# Designing a minibinder for a clostridial PilZ domain-containing protein

Our target was a PilZ domain-containing protein from Clostridia, possibly just one domain of it: MFFNSKKTKAKKENEARLKRINNFEVRYVTTRDPNQYGESIIGKGCVINILNNQFIIQSDSNVIFTHSIESLQCSELMSQNGIILSYTDDKTGEYVEVIAYYKYHRK

We started from this 88-residue minibinder: MSAKEEFLRELDLVLHRTRVKKGLSYDDPNFRRFKKIRERLYDLVKSGDPKYKDEIKSLFRQAYDIYPELRKGKTPKQAPDLFRRVFG

Predicted complex (target, then binder):
């Protein structure tokens, strides 16, 4: 408990931020290839659902993005119209990062 | 996406990756200073006024002084390159 209090606090802050966007509609989800400039759209017309501690972005029946809310990192864009979501796969070490753009403007 | 929007998006991504890599909370004093630098950069870049060019460069130097690893090119795009395209 005492040795990793900074990490535990950051983890709780991320979980709280993720819970606030549960059931949000997402206009599109993008990703960035480190070998390419700009963003690539990987999903359109999506919804965010948190179910069984999984943060899920899906379009109809297609899951675009999913990861445990306990280890999912997030940061809201300064424009407040979307959120950066990332994690490192525990088995492969692969860093996964997407941006979900909300359908509705937030203030 | 305009060059200004791309620049601001890259700032958001760099700050996110830095916070994640270091395991920082939002209350961390160095992250709070870095966030204030980002907020000022956002305002100045959004303004598009070339008179702020030197202040923008100074703010980038201050950000790199807090997190020197940002200079090592771990981002998909370098913020200084986007800055040059926006302001010449």
């Amino acid at each position: 408990m005492f040795f990793n209090s900074k990490k535990t606090k950051a983890k709780k802050e991320n979980e709280a931020r993720l819970k606030r966007i549960n059931n949000f509609e997402v206009r599109y989800v993008t990703t960035r290839d480190p070998n390419q400039y700009g963003e690539s759209i990987i999903g359109k017309g999506c919804v965010i659902n948190i179910l069984n501690n999984q943060f899920i972005i899906q379009s109809d029946s297609n899951v675009i993005f999913t990861h445990s809310i306990e280890s999912l990192q997030c940061s809201e864009l300064m424009s407040q119209n979307g959120i950066i979501l990332s994690y490192t796969d525990d088995k492969t070490g692969e860093y996964v990062e997407v941006i979900a753009y909300y359908k509705y403007h937030r203030k | 996406m305009s060059a200004k929007e791309e620049f601001l998006r890259e700032l958001d991504l760099v700050l996110h990756r830095t916070r994640v890599k270091k395991g920082l909370s939002y209350d961390d004093p160095n992250f709070r200073r870095f966030k204030k630098i980002r907020e000022r950069l956002y305002d100045l870049v959004k303004s598009g006024d070339p008179k702020y060019k030197d202040e923008i460069k100074s703010l980038f130097r201050q950000a790199y002084d807090i997190y020197p690893e940002l200079r090592k090119g771990k981002t998909p795009k370098q913020a200084p390159d986007l800055f040059r395209r926006v302001f010449g």

The site had two parts. The binder's first helix lay across the target's β-strands, where hydrophobic I84 and I99 sat among polar residues, beside a loop carrying L77 and M78. A binder loop then reached a target helix bearing the charged K9, E13 and R17.

Every structure and outcome here was computed, and none was tested in the laboratory. In each round, a script made substitutions in the best design so far, which we will call the working design.

## Round 1: E10Y, H16Y, L24I

On helix 1, binder E10 formed a salt bridge with target R32, while H16 nestled against the strands and hydrogen-bonded to target S75 and S86. Loop residue L24 only grazed target A10.

The variant ranked far worse, and the model could not place it reliably. Tyrosine could not keep the salt bridge and may have been too long for the histidine's niche.

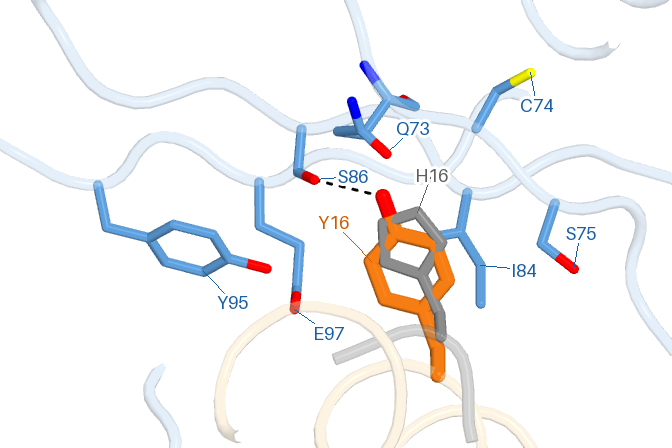
H16Y near target S75, I84 and S86, with the old side chain gray, the new one orange and target residues blue. Here and below, any dashes link polar atoms that lie close in one sampled model; the text follows the consensus of the predictions, so the two can differ.

## Round 2: Y26D, Y42H, R61D

In the binder's loop, Y26 had touched target E13, R17 and C74. Y42, on helix 2, leaned on target M78, and R61, on helix 3, had no lasting contact.

Predicted affinity rose, and this became the working design. D26 formed a salt bridge with target R17, H42 let go of target M78, and D61 stayed out of contact. The new charge pair plausibly outweighed repulsion from target E13, although no substitution was tested alone.

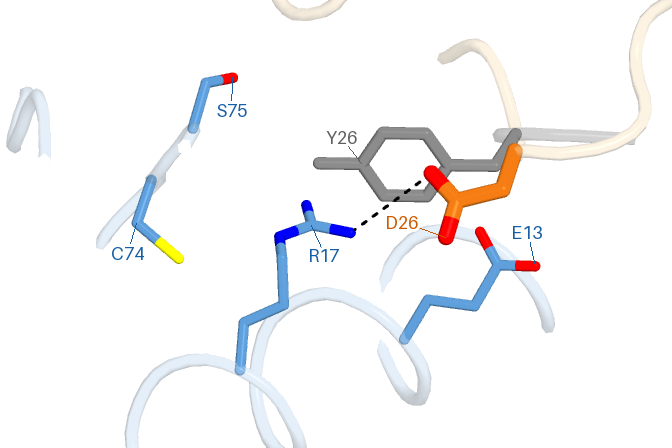
Y26D beside target E13 and R17.

## Round 3: E6W, R19Y, S25H

On helix 1, E6 rested against target Y37, and R19 hydrogen-bonded to target S75 and the C74 backbone. Loop residue S25 touched target K9 and A10.

This combination ranked worse. W6 spread over target R32, Y37 and G38, but Y19 lost the hydrogen bonds, H25 disengaged, and binder D26 left target E13. Extra aromatic contact apparently could not repay those losses.

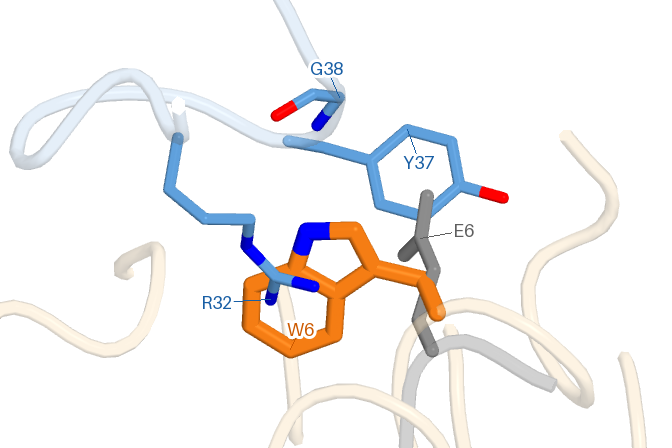
E6W near target R32, Y37 and G38.

## Round 4: E6Y, R19W

Here the same helix positions changed without S25: E6 from its place against target Y37, and R19 from its bonds to target C74 and S75.

By the model, the variant was less likely to bind. Y6 added packing and a hydrogen bond to the target's Q36 backbone, while W19 merely brushed target S75. Losing arginine's hydrogen bonds was a likely cost shared with round 3.

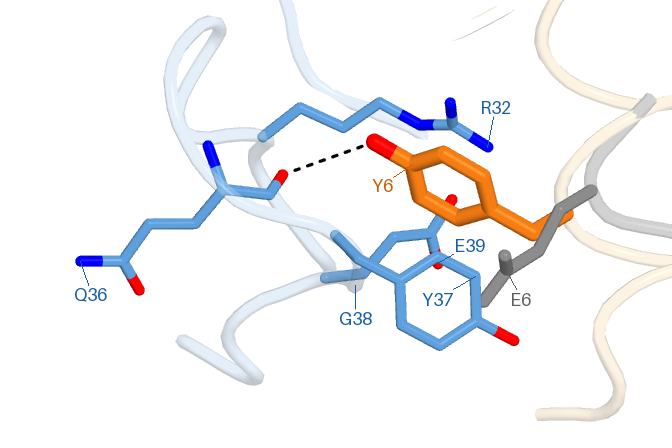
E6Y near target R32, Q36 and Y37.

## Round 5: F7V, L24R

Binder F7, on helix 1, had no persistent partner on the target, and loop residue L24 only skimmed target A10.

The pair was predicted to be helpful and was carried forward. Neither new side chain engaged the target. Elsewhere, binder L13, R19 and V20 gained contacts with target I99, Q73 and Y95, respectively, while the loop lost some. Any benefit was presumably indirect.

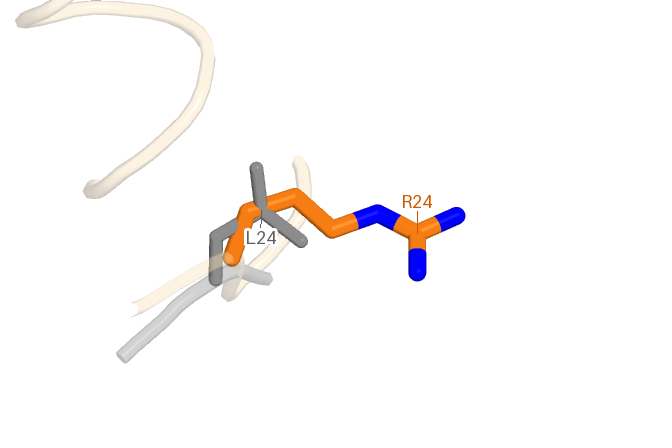
L24R, with the earlier binder overlaid on the variant's pose and no target residue close enough to draw.

## Round 6: R24L, T75V

Neither binder R24, in the loop, nor T75, on helix 5, was in regular contact with the target.

Predicted affinity fell. L24 grazed target A10 again, and V75 stayed clear. The loop regained some contacts, but binder R19 lost its bond to target Q73, and V20 and K21 left target Y95. That shift may have mattered, though the contacts gave no clear explanation.

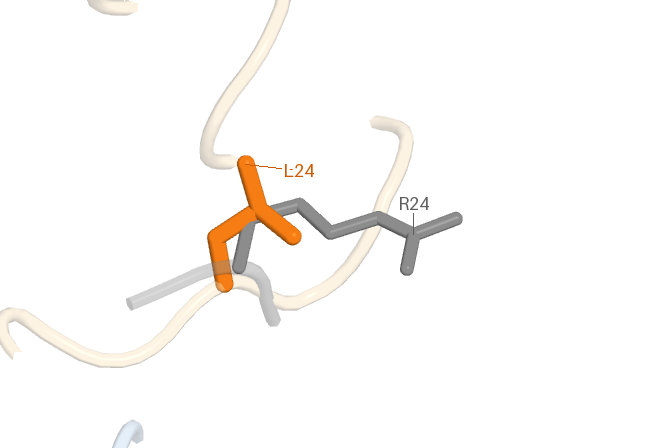
R24L, with the earlier binder overlaid on the variant's pose and no target residue within drawing range.

## Round 7: R9H, D12L, V20S

All three sat on helix 1. R9 lay against target L77 and I99 and hydrogen-bonded to Y101. Binder D12 touched target L77 and bonded to the M78 backbone, while V20 met target Q73 and Y95.

The set was predicted to be very harmful, leaving no trustworthy binding pose. Leucine's side chain cannot hydrogen-bond, histidine has less reach than arginine, and serine offers little hydrophobic surface, so any of them could have contributed.

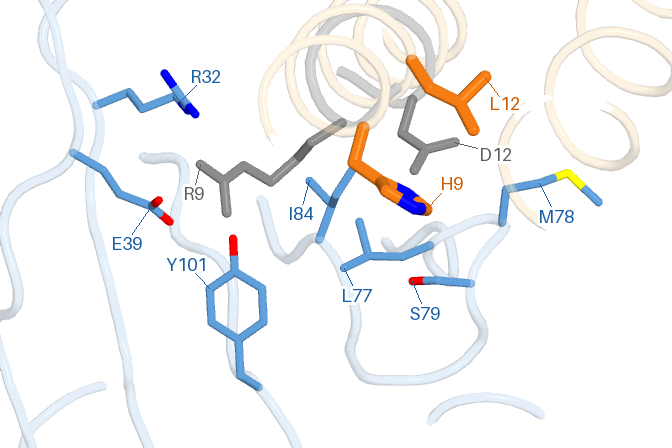
R9H and D12L near target L77, M78 and Y101, with the variant overlaid on the earlier pose.

## Round 8: H16E, K21M

Binder H16 occupied its niche by target S75, I84 and S86. Further along helix 1, K21 touched target Y95.

Predicted affinity fell sharply, and the model found no convincing placement. Both variants lacking H16 had now behaved this way, suggesting that its compact, hydrogen-bonding ring suited the niche, though each carried other substitutions.

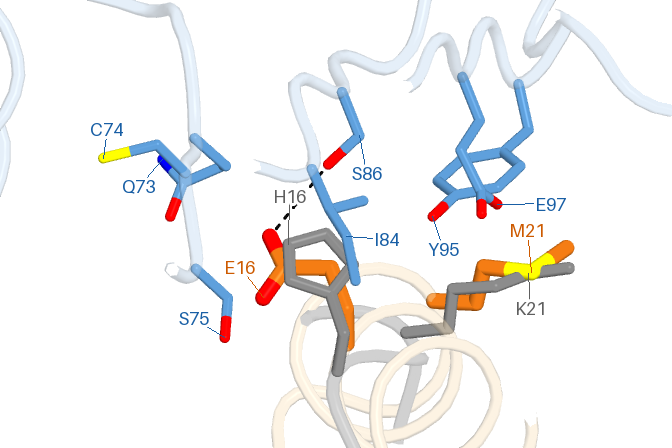
H16E and K21M with target S75, S86, Y95 and E97.

## Round 9: L13R, R38G

In the middle of helix 1, L13 contacted target R32, I84 and I99. On helix 2, R38 lay against target M78.

The pair was predicted to be harmless but no improvement, so the working design stayed. R13 formed salt bridges with target E39 and E97, but sat near positive R32 and gave up the isoleucine contacts. G38 scarcely reached target M78. Gains and losses may have cancelled.

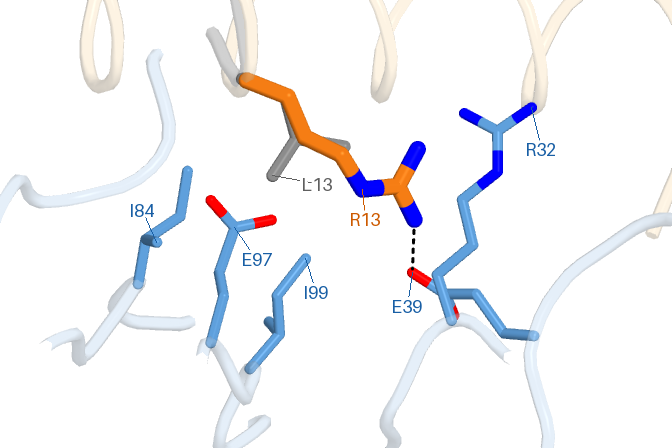
L13R among target R32, E39, I84 and E97.

## Round 10: L13F, H42F

Again binder L13 started against target R32, I84 and I99, while H42, on helix 2, had by now settled against target M78.

The result ranked worse. F13 kept leucine's partners and added target E97, and F42 covered target M78 and S79. However, binder R9 lost target I99, and V20 lost target Y95. Perhaps the larger side chains disturbed how helix 1 was seated.

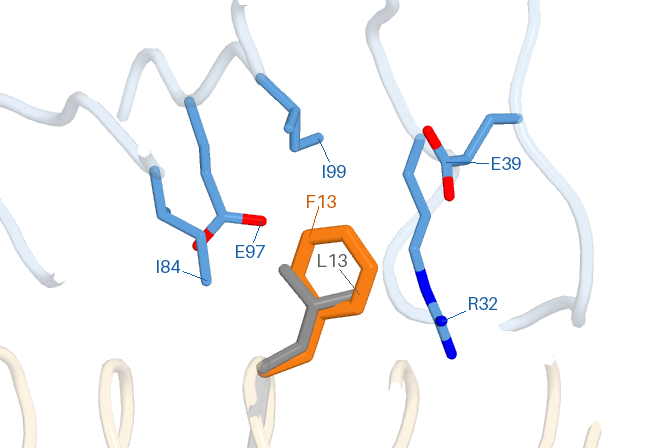
L13F among target R32, I84, E97 and I99.

## Round 11: D12L, L13F

These were neighbors on helix 1: D12 bonded to the target's M78 backbone, and L13 covered target I84 and I99.

The model made this variant far less likely to bind and could not settle on a pose. L13F had appeared in a milder loss in round 10, so suspicion fell on removing the aspartate's hydrogen bond.

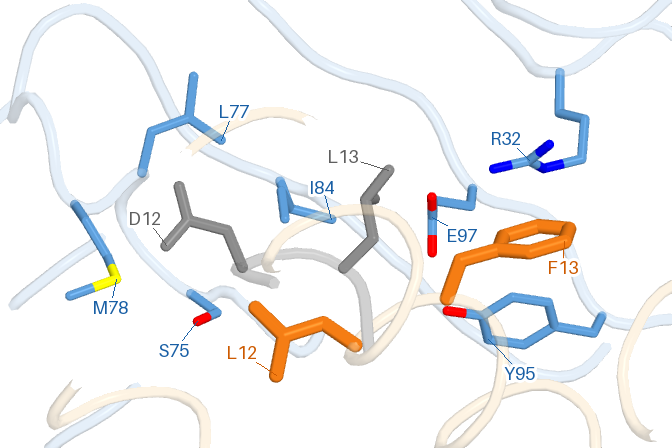
D12L and L13F near target L77, M78 and I84.

## Round 12: R38M, T75V

Binder R38 rested on target M78 from helix 2, while T75, on helix 5, remained off the interface.

This variant ranked better and became the working design. M38 only brushed target M78, which binder L15 now contacted, and V75 had no partner. Removing a charge beside the methionine may have favored hydrophobic packing, but the two substitutions were not separated.

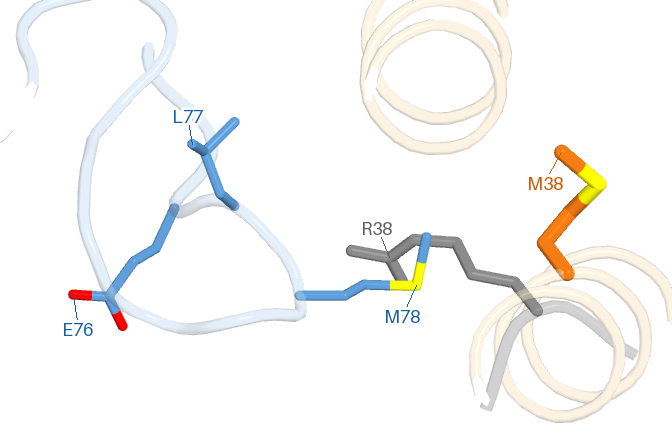
R38M beside target E76, L77 and M78.

## Round 13: V7F, R24L, K74P

Two substitutions reversed round 5, at binder positions making no stable contact. The third replaced K74, on helix 5, which bonded to the target's Q36 backbone but sat near positive target R32.

Predicted affinity rose, and all three were kept. F7 and P74 stayed off the target, L24 grazed target A10, and binder S25 and the D26 backbone gained hydrogen bonds to target E13. Relief of charge repulsion was one possible reason. Positions 7 and 24 had shown no consistent preference.

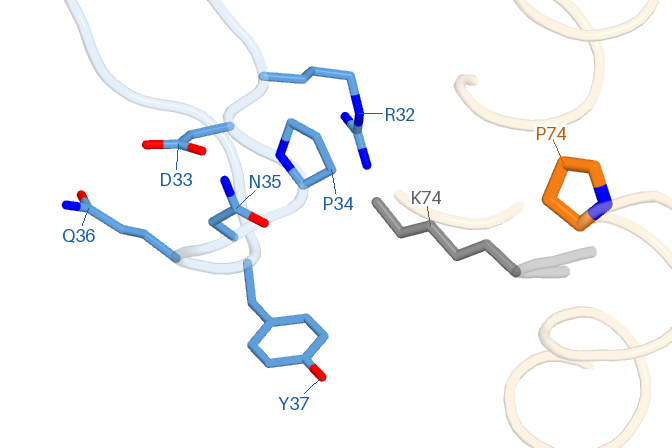
K74P near target R32, Q36 and Y37.

## Round 14: D12M, L15E, R19E

Along helix 1, D12 bonded to the backbone of target M78, L15 packed against that methionine, and R19 bonded to target C74 and S75.

The variant ranked far worse. M12 touched target L77, M78 and I84 without the hydrogen bond, E15 hardly reached the target, and E19 disengaged. Binder R9 also moved from target L77 to E39. Added hydrophobic contact seemingly could not replace the polar anchors.

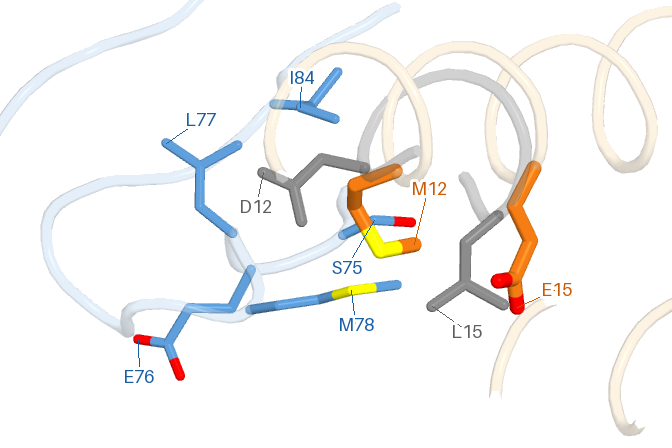
D12M and L15E beside target L77, M78 and I84.

## Round 15: M1N, R17Y, D26K

The binder's terminal M1 lightly touched target E39 and Y101. Its own R17, on helix 1, paired with target E97, while loop residue D26 paired with the target's R17.

Together these were predicted to be harmful. N1 made no lasting contact, Y17 lay against target Y95, and K26 put a positive charge beside target R17. Losing both salt bridges was the likeliest explanation.

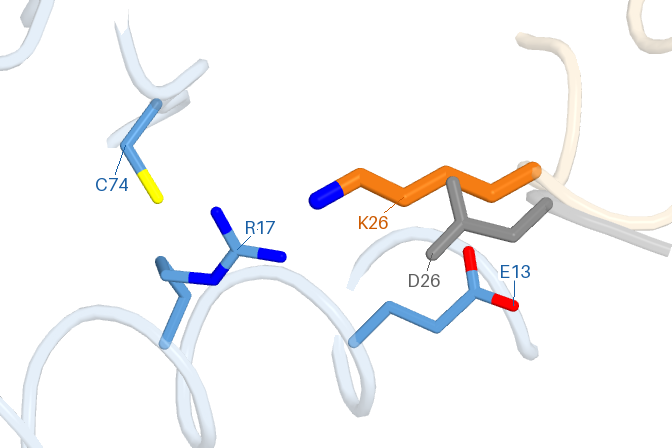
D26K beside target E13 and R17.

## Round 16: L13R, R19D

On helix 1, L13 was touching target R32 and I84, and R19 still held target C74 and S75.

Binding became less likely, by the model. R13 again paired with target E39 and E97, but D19 lost the hydrogen bonds, and binder D26 lost its salt bridge to target R17. Since L13R had been tolerated in round 9, R19D was the more probable cause.

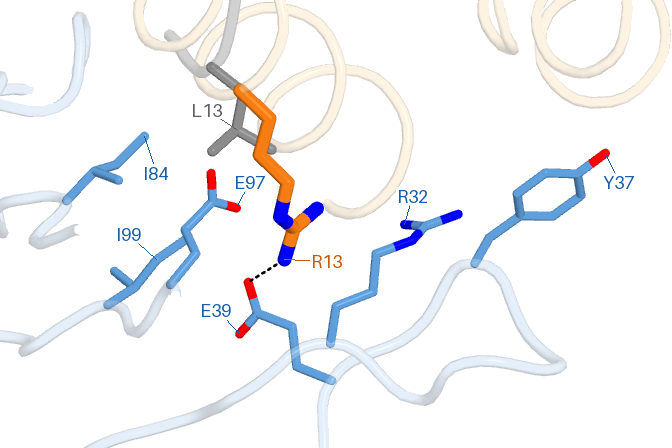
L13R near target R32, E39 and E97.

## The resulting design

The best design came from round 13 and ranked far better than the start, with a confidently predicted interface: MSAKEEFLRELDLVLHRTRVKKGLSDDDPNFRRFKKIMERLHDLVKSGDPKYKDEIKSLFDQAYDIYPELRKGPVPKQAPDLFRRVFG

It carried Y26D, R38M, Y42H, R61D, K74P and T75V. Notice that helix 1 ended exactly as it began.

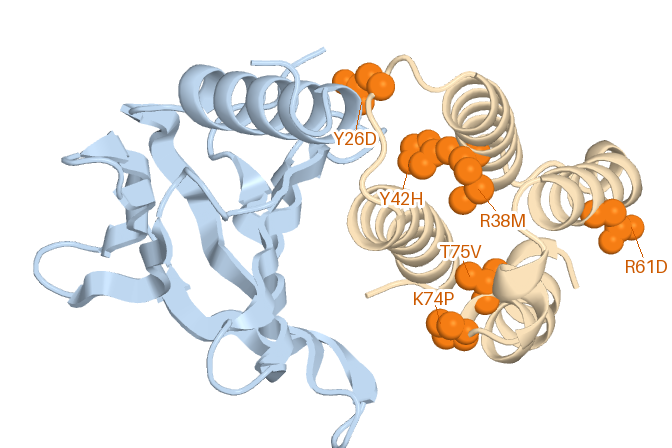
The final complex, with the target pale blue, the binder pale orange and side chains that differ from the start as orange spheres.

## What this target wants from a binder

So what should you take away? The predictions favored a helix held across the strands by well-placed hydrogen bonds: aspartate at binder position 12 for the target's M78 backbone, histidine at 16 for target S75 and S86, and arginine at 19 for target C74 and S75. Binder R9, L13, L15 and V20 supplied the surrounding packing.

They also favored complementary charges, with binder E10 facing target R32, binder R17 facing target E97, and loop aspartates 26 and 27 facing target R17 and K9.

Because substitutions always came in groups, these preferences remain inferences. Within that limit, the predictions argued against hydrophobic replacements at binder position 12, aromatic or acidic replacements for H16 and R19, and a positive charge at 26. They favored keeping the polar anchors and refining the positions around them.